A cysteine lies on one strand of the target site, in the company of leucines, isoleucines and a valine, with charged and polar side chains on the surrounding strands and loops. The target is the group-specific protein from the Bacillus cereus group, and the binder is a helical minibinder of 65 residues.

Target sequence: MATYTFEPKTINDTDSEFVLKVVGNREISIKFDVNTAVSELMESGGFTHLLPVYDNEEELLCFELHNTRGIKFTDEKGVYKKQVPATSVANAMFKVMELKCGDILKLRKINRSLICEISKK

Starting binder sequence: GPKSREELRAEYAAEFRAVVERYPREDLEDRLEAAFAERARRSPMSRTEWNVQASVLLEFLKALQ

Computed backbone of the complex, before any changes:
Amino acid sequence: MATYTFEPKTINDTDSEFVLKVVGNREISIKFDVNTAVSELMESGGFTHLLPVYDNEEELLCFELHNTRGIKFTDEKGVYKKQVPATSVANAMFKVMELKCGDILKLRKINRSLICEISKK
Amino acid sequence: GPKSREELRAEYAAEFRAVVERYPREDLEDRLEAAFAERARRSPMSRTEWNVQASVLLEFLKALQ
């Protein structure tokens, strides 16, 4: 008699891999969905917001961690959320950089308050 | 006037290259990140300086992969 146990593989990226997904319809209902690593980085550092910053000369997208600027990742009770509305910000970003719904951005921690997209080039 | 992006890139690249030449490969990721953090502690940096330094750091880290 054989017993087979099928454990789901935990897709917690390594502590060094941070992920943000652009989810939804390009023009409406766009959300940013972050993985556990990003959420824990914000919570452990006491930050509630991610501010996208794009430098077109460096072709570099970063997210600054803030408490008053950017996209809020907490509800009104201060509970952290992994998926939040981002329609207006995403549409603004679409106009100035190569970004679209469905994109998965792999990010690297630069310091305690700055995570940046890993270049694919 | 302020340094150009090209001047900043060259400066940061030289600093990170010195790290690459000094330490063994298995230590480089930590040492490069420490060099970035040390420079950030030394003086306030403009947005452009942060962006260029981060860009150069990421190029070096990617080259380790």
């Amino acid at each position: 008699m054989a017993t087979y146990t099928f454990e789901p593989k935990t897709i917690n990226d390594t502590d060094s891999e941070f992920v943000l997904k652009v989810v939804g319809n390009r023009e409406i209902s766009i959300k940013f969905d972050v993985n556990t690593a990003v959420s824990e980085l914000m919570e452990s550092g006491g930050f509630t917001h991610l501010l996208p910053v794009y430098d077109n000369e460096e072709e570099l997208l970063c997210f600054e961690l803030h408490n008053t600027r950017g996209i809020k990742f907490t509800d009104e009770k201060g509970v952290y959320k992994k998926q939040v509305p981002a329609t207006s910000v995403a549409n603004a970003m679409f106009k100035v950089m190569e970004l679209k719904c469905g994109d998965i951005l792999k990010l690297r921690k630069i310091n305690r308050s700055l995570i940046c997209e890993i270049s694919k080039k | 006037g302020p340094k150009s992006r090209e001047e900043l890139r060259a400066e940061y690249a030289a600093e990170f290259r010195a790290v690459v030449e000094r330490y063994p490969r298995e230590d480089l990721e930590d040492r490069l990140e420490a060099a970035f953090a040390e420079r950030a502690r030394r003086s306030p940096m403009s947005r452009t300086e942060w962006n260029v330094q981060a860009s150069v750091l990421l190029e070096f880290l990617k080259a380790l992969q």

Every structure and outcome here is a computational prediction, and none comes from a laboratory measurement. Each variant makes one substitution in the baseline, meaning the best binder so far, and is compared with it. The first baseline is the starting design, which the model cannot place on the target with confidence.

Problem: What happens when S55D puts a negative charge on the binder's third helix?

Solution: The variant is less likely to bind, by the model. Neither it nor the starting design has a reliable pose, so there are no contacts to explain the difference. Ser55 stays.

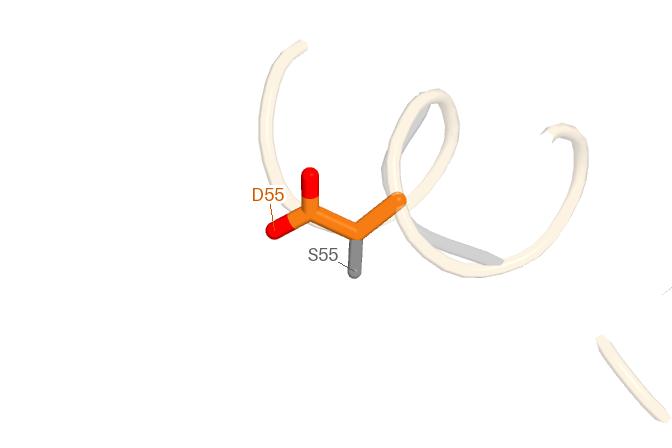
S55D with the old binder laid onto the new pose, the old side chain in gray and the new in orange; target residues, blue in the close-ups, are too distant to appear here. In every panel, a dashed line is a polar contact in that particular model; the discussion ignores those that don't recur across predictions.

Problem: F36Q trades an aromatic ring on the second helix for an amide. How does the binder fare?

Solution: The model finds it far more likely to bind. The binder now takes a well-defined position, with its Gln36 resting against the target's Ile110. Glutamine may suit this spot better than a bulky ring, but without a trustworthy pose for Phe36, that remains a guess. F36Q enters the baseline.

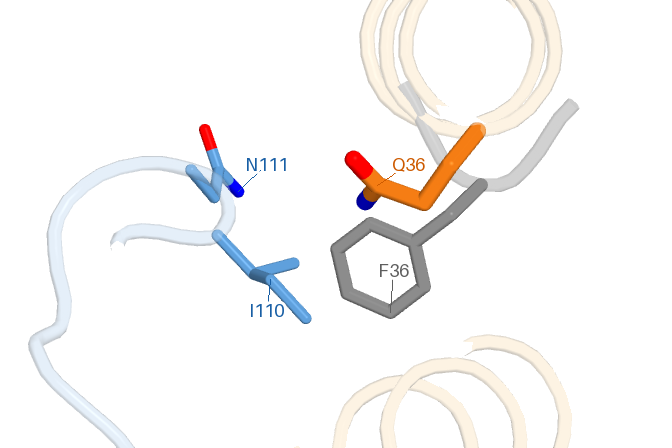
F36Q beside the target's Ile110 and Asn111.

Problem: What does N51K, a lysine in place of an asparagine on the third helix, do to the prediction?

Solution: Binding becomes less likely, by the model. The binder's Asn51 touches the target's Asp55 and hydrogen-bonds to it, whereas Lys51 lies against Asp55 and Leu60 without forming a salt bridge. Elsewhere, binder Trp50 shifts from target Asn111 to Ser113, and binder Arg47 leaves target Val53. An unpaired charge next to a leucine is a plausible cost. The baseline keeps Asn51.

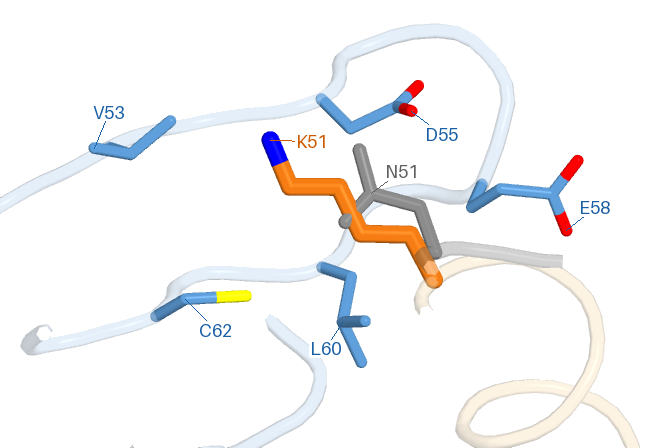
N51K with the target's Val53, Asp55, Glu58, Leu60 and Cys62.

Problem: E29V replaces an acid on the second helix with a small nonpolar residue. What follows?

Solution: By the model, the variant is about as likely to bind as the baseline. The binder's Glu29 forms a salt bridge with the target's Arg108, and valine makes no lasting contact in its place. The bridge seems to contribute little, as is common for charge pairs that compete with water. The substitution is not adopted.

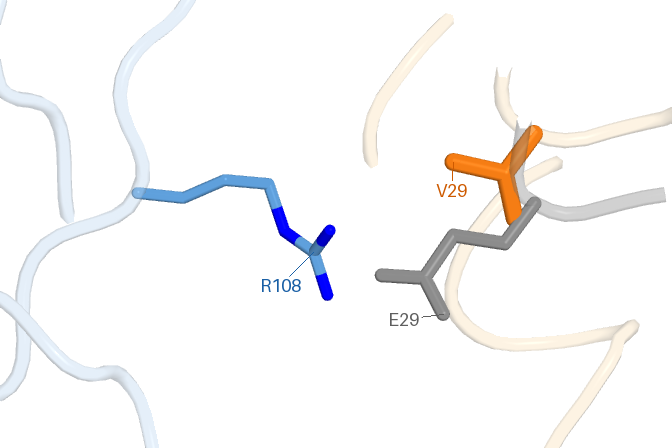
E29V near the target's Arg108.

Problem: How does the third helix take V52I, which adds one carbon to a branched side chain?

Solution: The model rates this variant less likely to bind. Both valine and isoleucine sit against the target's Glu58, so the contacts do not account for the loss. There may simply be little room for a larger residue. Val52 is retained.

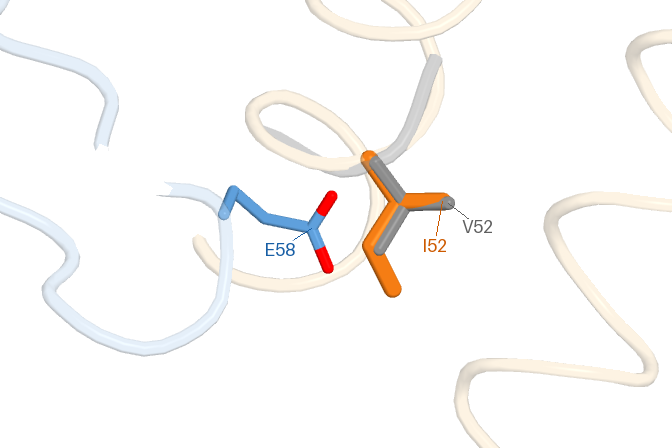
V52I next to the target's Glu58.

Problem: On the first helix, R9Y exchanges arginine for tyrosine. What is the effect?

Solution: The predicted chance of binding falls. The binder's Arg9 makes a salt bridge with the target's Glu58, while tyrosine finds no stable partner. Binder Ser55 also loses its hydrogen bond to that glutamate, and binder Gln36 comes away from target Ile110. A positive charge here probably helps seat the binder against the acidic loop. Arg9 stays.

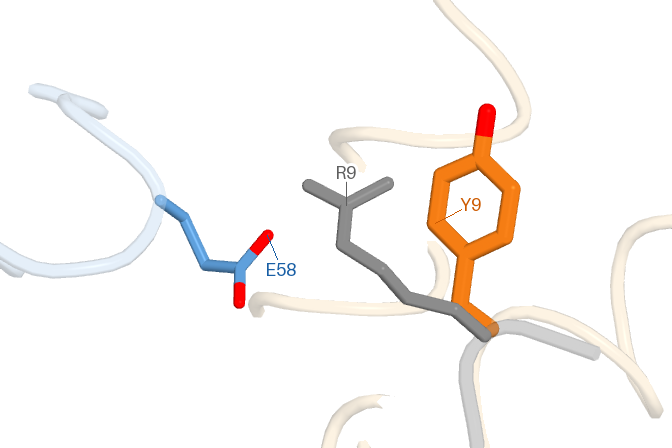
R9Y with the target's Glu58.

Problem: N51D turns an amide on the third helix into an acid of nearly the same shape. How does it compare?

Solution: It is far less likely to bind, by the model. The binder's Asn51 hydrogen-bonds to the target's Asp55, but with aspartate the binder can no longer be placed reliably. The likely reason is that a side chain able to donate a hydrogen bond becomes a negative charge facing another negative charge. The baseline is unchanged.

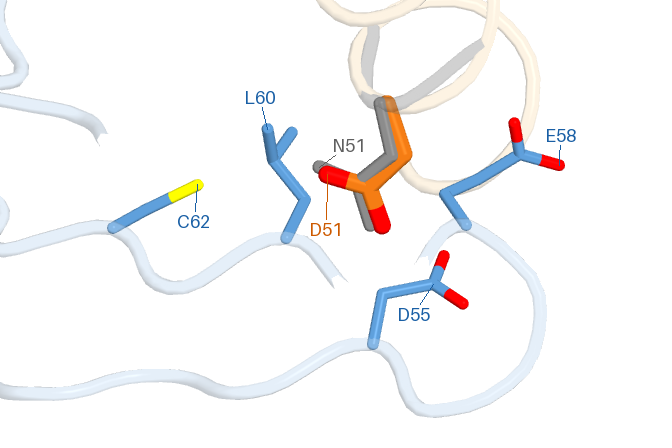
N51D laid onto the earlier design's pose, with the target's Asp55, Glu58, Leu60 and Cys62.

Problem: What comes of L58Q, which makes a nonpolar position on the third helix polar?

Solution: The model judges binding less likely. The binder's Leu58 lies against the target's Ile110, Ile115 and Glu117. Of these, glutamine keeps only Ile115, though it adds a hydrogen bond to target Arg108. Binder Gln36 also loses touch with target Ile110. The new hydrogen bond apparently does not repay the lost packing, and Leu58 remains.

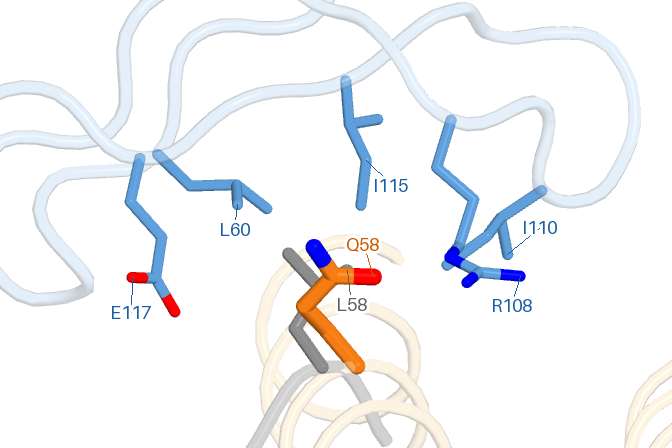
L58Q among the target's Leu60, Arg108, Ile110, Ile115 and Glu117.

Problem: L58H places a polar ring at the same position. What does the model make of it?

Solution: This variant is also predicted to be less likely to bind. Histidine preserves leucine's contacts with the target's Ile115 and Glu117 but misses Ile110. Binder Gln36 parts from that isoleucine too, and the salt bridge between binder Glu33 and target Arg108 disappears. Together with L58Q, this suggests that the neighboring isoleucines prefer a nonpolar partner. The baseline keeps its leucine.

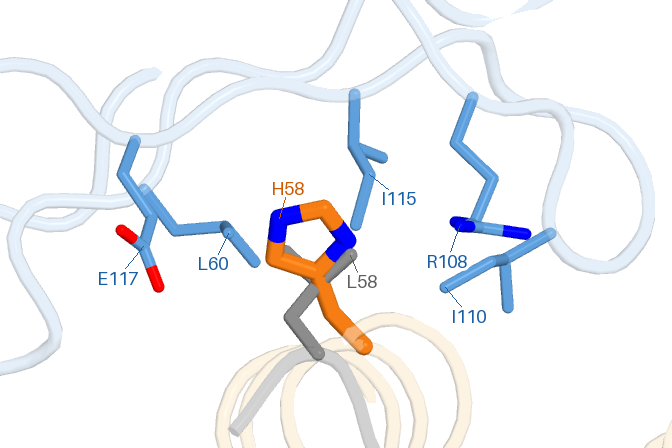
L58H among the target's Leu60, Arg108, Ile110, Ile115 and Glu117.

Problem: How does R5T, a short neutral residue in place of an arginine early in the first helix, affect the design?

Solution: Binding is far less likely, by the model. The binder's Arg5 forms salt bridges with the target's Asp55, Glu57 and Glu58, and also leans on Glu57. With threonine, no dependable pose emerges. Arginine appears to anchor the binder to this acidic cluster, a job for which threonine has neither the charge nor the reach. Arg5 stays.

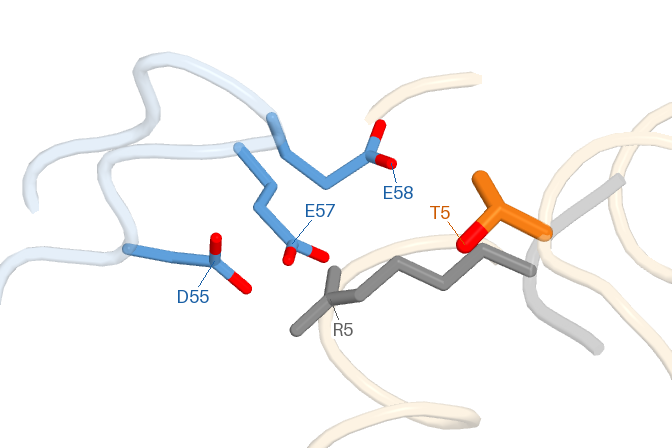
R5T with the target's Asp55, Glu57 and Glu58.

Problem: W50F gives the third helix a smaller aromatic side chain. What is the outcome?

Solution: The variant is more likely to bind, by the model. The binder's Trp50 touches only the target's Asn111, whereas phenylalanine meets Ile110, Asn111, Ser113 and Ile115. The smaller ring seems to settle better against these strands and the loop between them, even though binder Leu58 gives up its own contact with target Ile115. The baseline becomes F36Q+W50F.

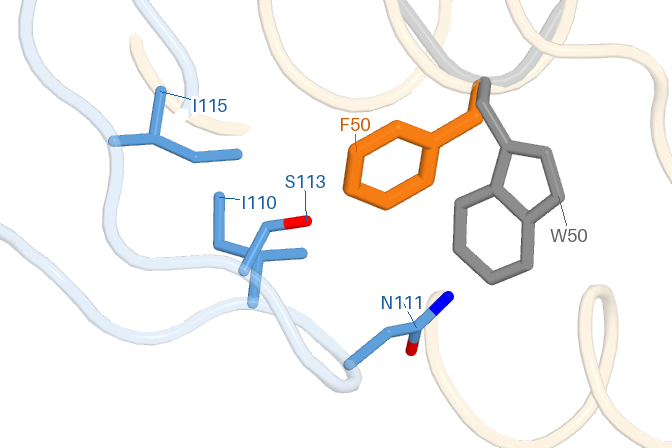
W50F against the target's Ile110, Asn111, Ser113 and Ile115.

Problem: What happens when V52A trims the third helix's valine to a methyl group?

Solution: The model sees a lower likelihood of binding. The binder's Val52 rests on the target's Glu58, which alanine only grazes. Since the larger isoleucine also fares worse, valine may be close to the size this space accommodates. It stays in the baseline.

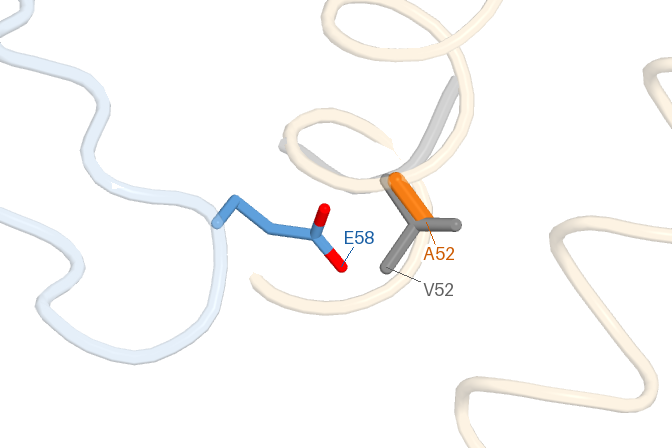
V52A next to the target's Glu58.

Problem: L61M puts a flexible, unbranched side chain near the end of the third helix. How does the prediction respond?

Solution: Modelled binding is about as likely as before. Methionine lies against the target's Arg108 just as leucine does, and binder Leu58 picks up a contact with the same arginine to no evident benefit. Either nonpolar side chain seems adequate here. Leu61 is kept.

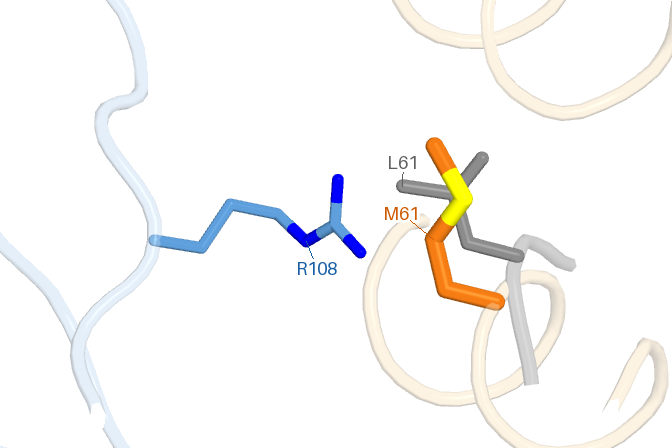
L61M beside the target's Arg108.

Problem: R5K swaps one positive residue for another on the first helix. How does lysine compare with arginine?

Solution: It leaves the design far less likely to bind, by the model. Lysine retains the salt bridges to the target's Glu57 and Glu58, but loses the one to Asp55 and no longer packs against Glu57. Charge alone is apparently insufficient. Arginine's broad guanidinium group can probably engage the cluster in a way that lysine's compact amino group cannot. Arg5 remains.

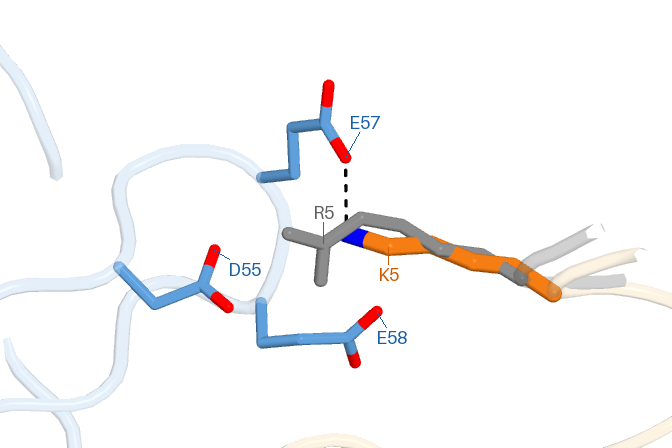
R5K with the target's Asp55, Glu57 and Glu58.

Problem: What is the result of Q36E, which converts the second helix's glutamine to an acid?

Solution: The variant is predicted to be less likely to bind. In the current baseline, the binder's Gln36 touches the target's Ile110 and hydrogen-bonds to Asn111. Glutamate keeps the first contact but not the hydrogen bond, while binder Ala54 gains a contact with target Ile110. The position seems to prefer a neutral amide, which can donate a hydrogen bond as well as accept one. Gln36 is retained.

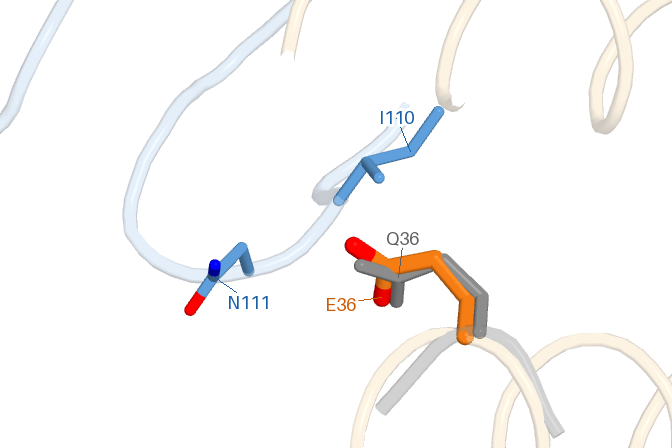
Q36E beside the target's Ile110 and Asn111.

Problem: N51F replaces the third helix's asparagine with an aromatic ring. What does this do?

Solution: By the model, the design becomes more likely to bind. The hydrogen bond from binder Asn51 to target Asp55 is gone, but phenylalanine still touches Asp55 and spreads across the target's Val53, Leu60, Cys62 and Ile115. Covering this largely nonpolar patch probably outweighs the lost bond, which would also fit the poor showing of lysine and aspartate here. The baseline is now F36Q+W50F+N51F.

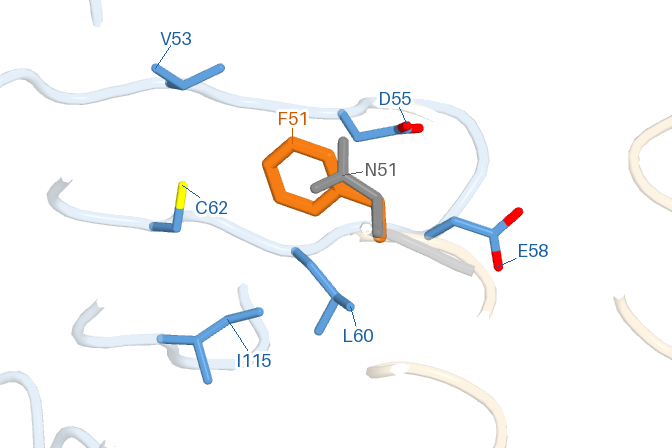
N51F with the target's Val53, Asp55, Glu58, Leu60, Cys62 and Ile115.

Problem: How does the design fare with E29Q, which removes a charge from the second helix but keeps the side chain's length?

Solution: The computed likelihood of binding is essentially unchanged. The salt bridge from binder Glu29 to target Arg108 gives way to a glancing contact, and binder Leu58 comes to rest on that arginine. As with E29V, the bridge looks dispensable. The baseline stays as it is.

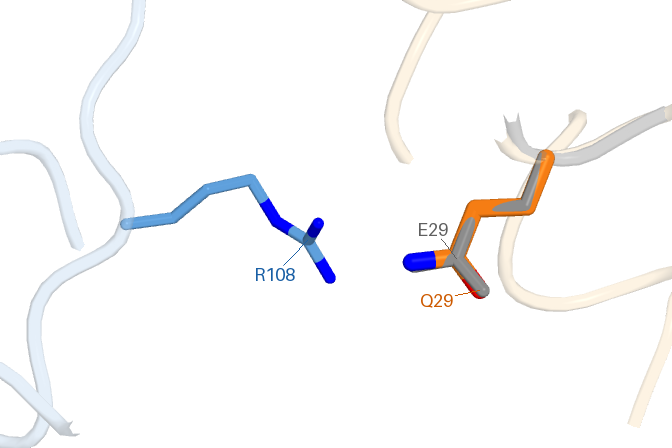
E29Q near the target's Arg108.

Problem: What does R5K do in a baseline that now carries Phe51?

Solution: The model again finds binding less likely, though the drop is not as severe as before. The binder's Arg5 here forms salt bridges with the target's Asp55 and Glu58 and lies along Glu57. Lysine pairs with Glu57 and Glu58 but misses Asp55, and binder Val52 loses contact with target Glu58. The packing of binder Phe51 may cushion the loss, but arginine is still preferred and is kept.

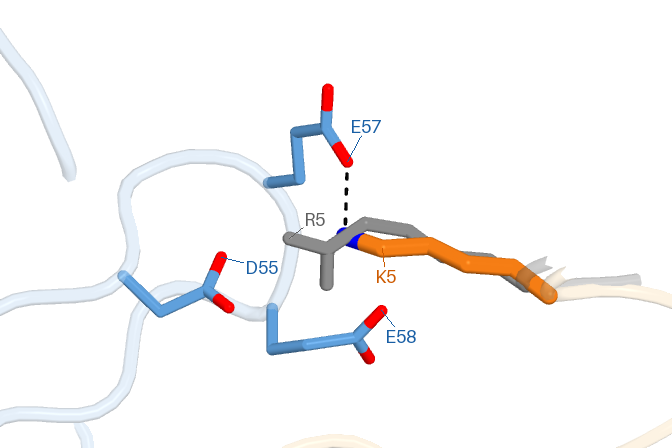
R5K in the Phe51 binder, with the target's Asp55, Glu57 and Glu58.

Problem: A54L enlarges a small nonpolar residue on the third helix. What is the consequence?

Solution: The variant is less likely to bind, by the model. The binder's Ala54 only brushes the target's Leu60, Ile110 and Ile115, whereas leucine packs against both isoleucines. Binder Phe51, Leu57 and Leu58 also gain contacts with target Tyr54, Ile110 and Leu60, respectively. However, binder Gln36 loses its hydrogen bond to target Asn111, and binder Phe50 comes off target Ile110 and Asn111. The added bulk may push the binder away from contacts worth more than those it creates. Ala54 stays.

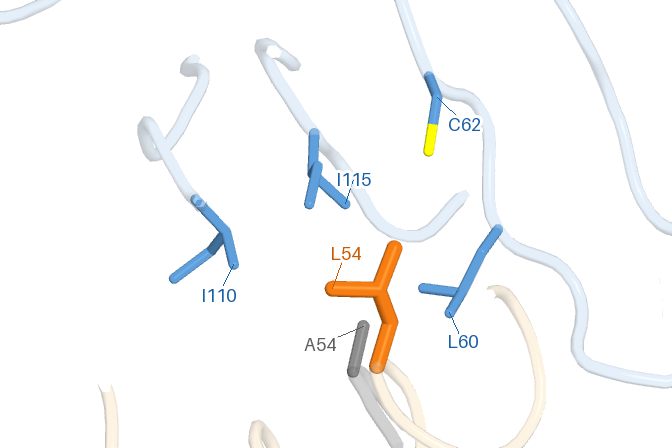
A54L among the target's Leu60, Cys62, Ile110 and Ile115.

The best design overall is F36Q+W50F+N51F. By the model, it is far more likely to bind than the starting design, and its interface is predicted with confidence.

Final binder sequence: GPKSREELRAEYAAEFRAVVERYPREDLEDRLEAAQAERARRSPMSRTEFFVQASVLLEFLKALQ

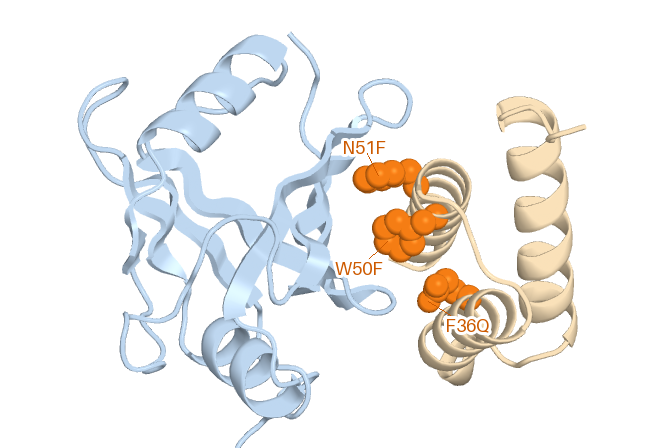
The whole final complex, with the target in pale blue, the binder in pale orange and the side chains of F36Q+W50F+N51F as orange spheres.

Against this target, the predictions favor a binder that covers the nonpolar strands while offering positive charge to the acidic cluster beside them. On the strands, phenylalanine suits binder positions 50 and 51. Phe50 meets the target's Ile110, Asn111, Ser113 and Ile115, and Phe51 covers the target patch around Val53, Leu60 and Cys62. A neutral glutamine at binder position 36 adds packing on target Ile110 and a hydrogen bond to Asn111.

At the target's Asp55, Glu57 and Glu58, the predictions favor arginine at binder position 5, supported by Arg9. The binder's Val52 and Ser55 also meet target Glu58, through packing and, for the serine, a hydrogen bond. Elsewhere on the binder, position 54 does better with alanine than leucine, and position 58 does better with leucine than with the polar residues tried. Positions 29 and 61, both facing the target's Arg108, tolerate the substitutions made there.

The binder changes that the model disfavors are a charge of either sign at position 51, an acid at 36 or 55, replacement of Arg5 even by lysine, tyrosine at 9, and a larger or smaller residue at 52. Extra contacts are not enough in themselves, and the predictions favor added bulk where it covers nonpolar surface without dislodging the interactions already in place.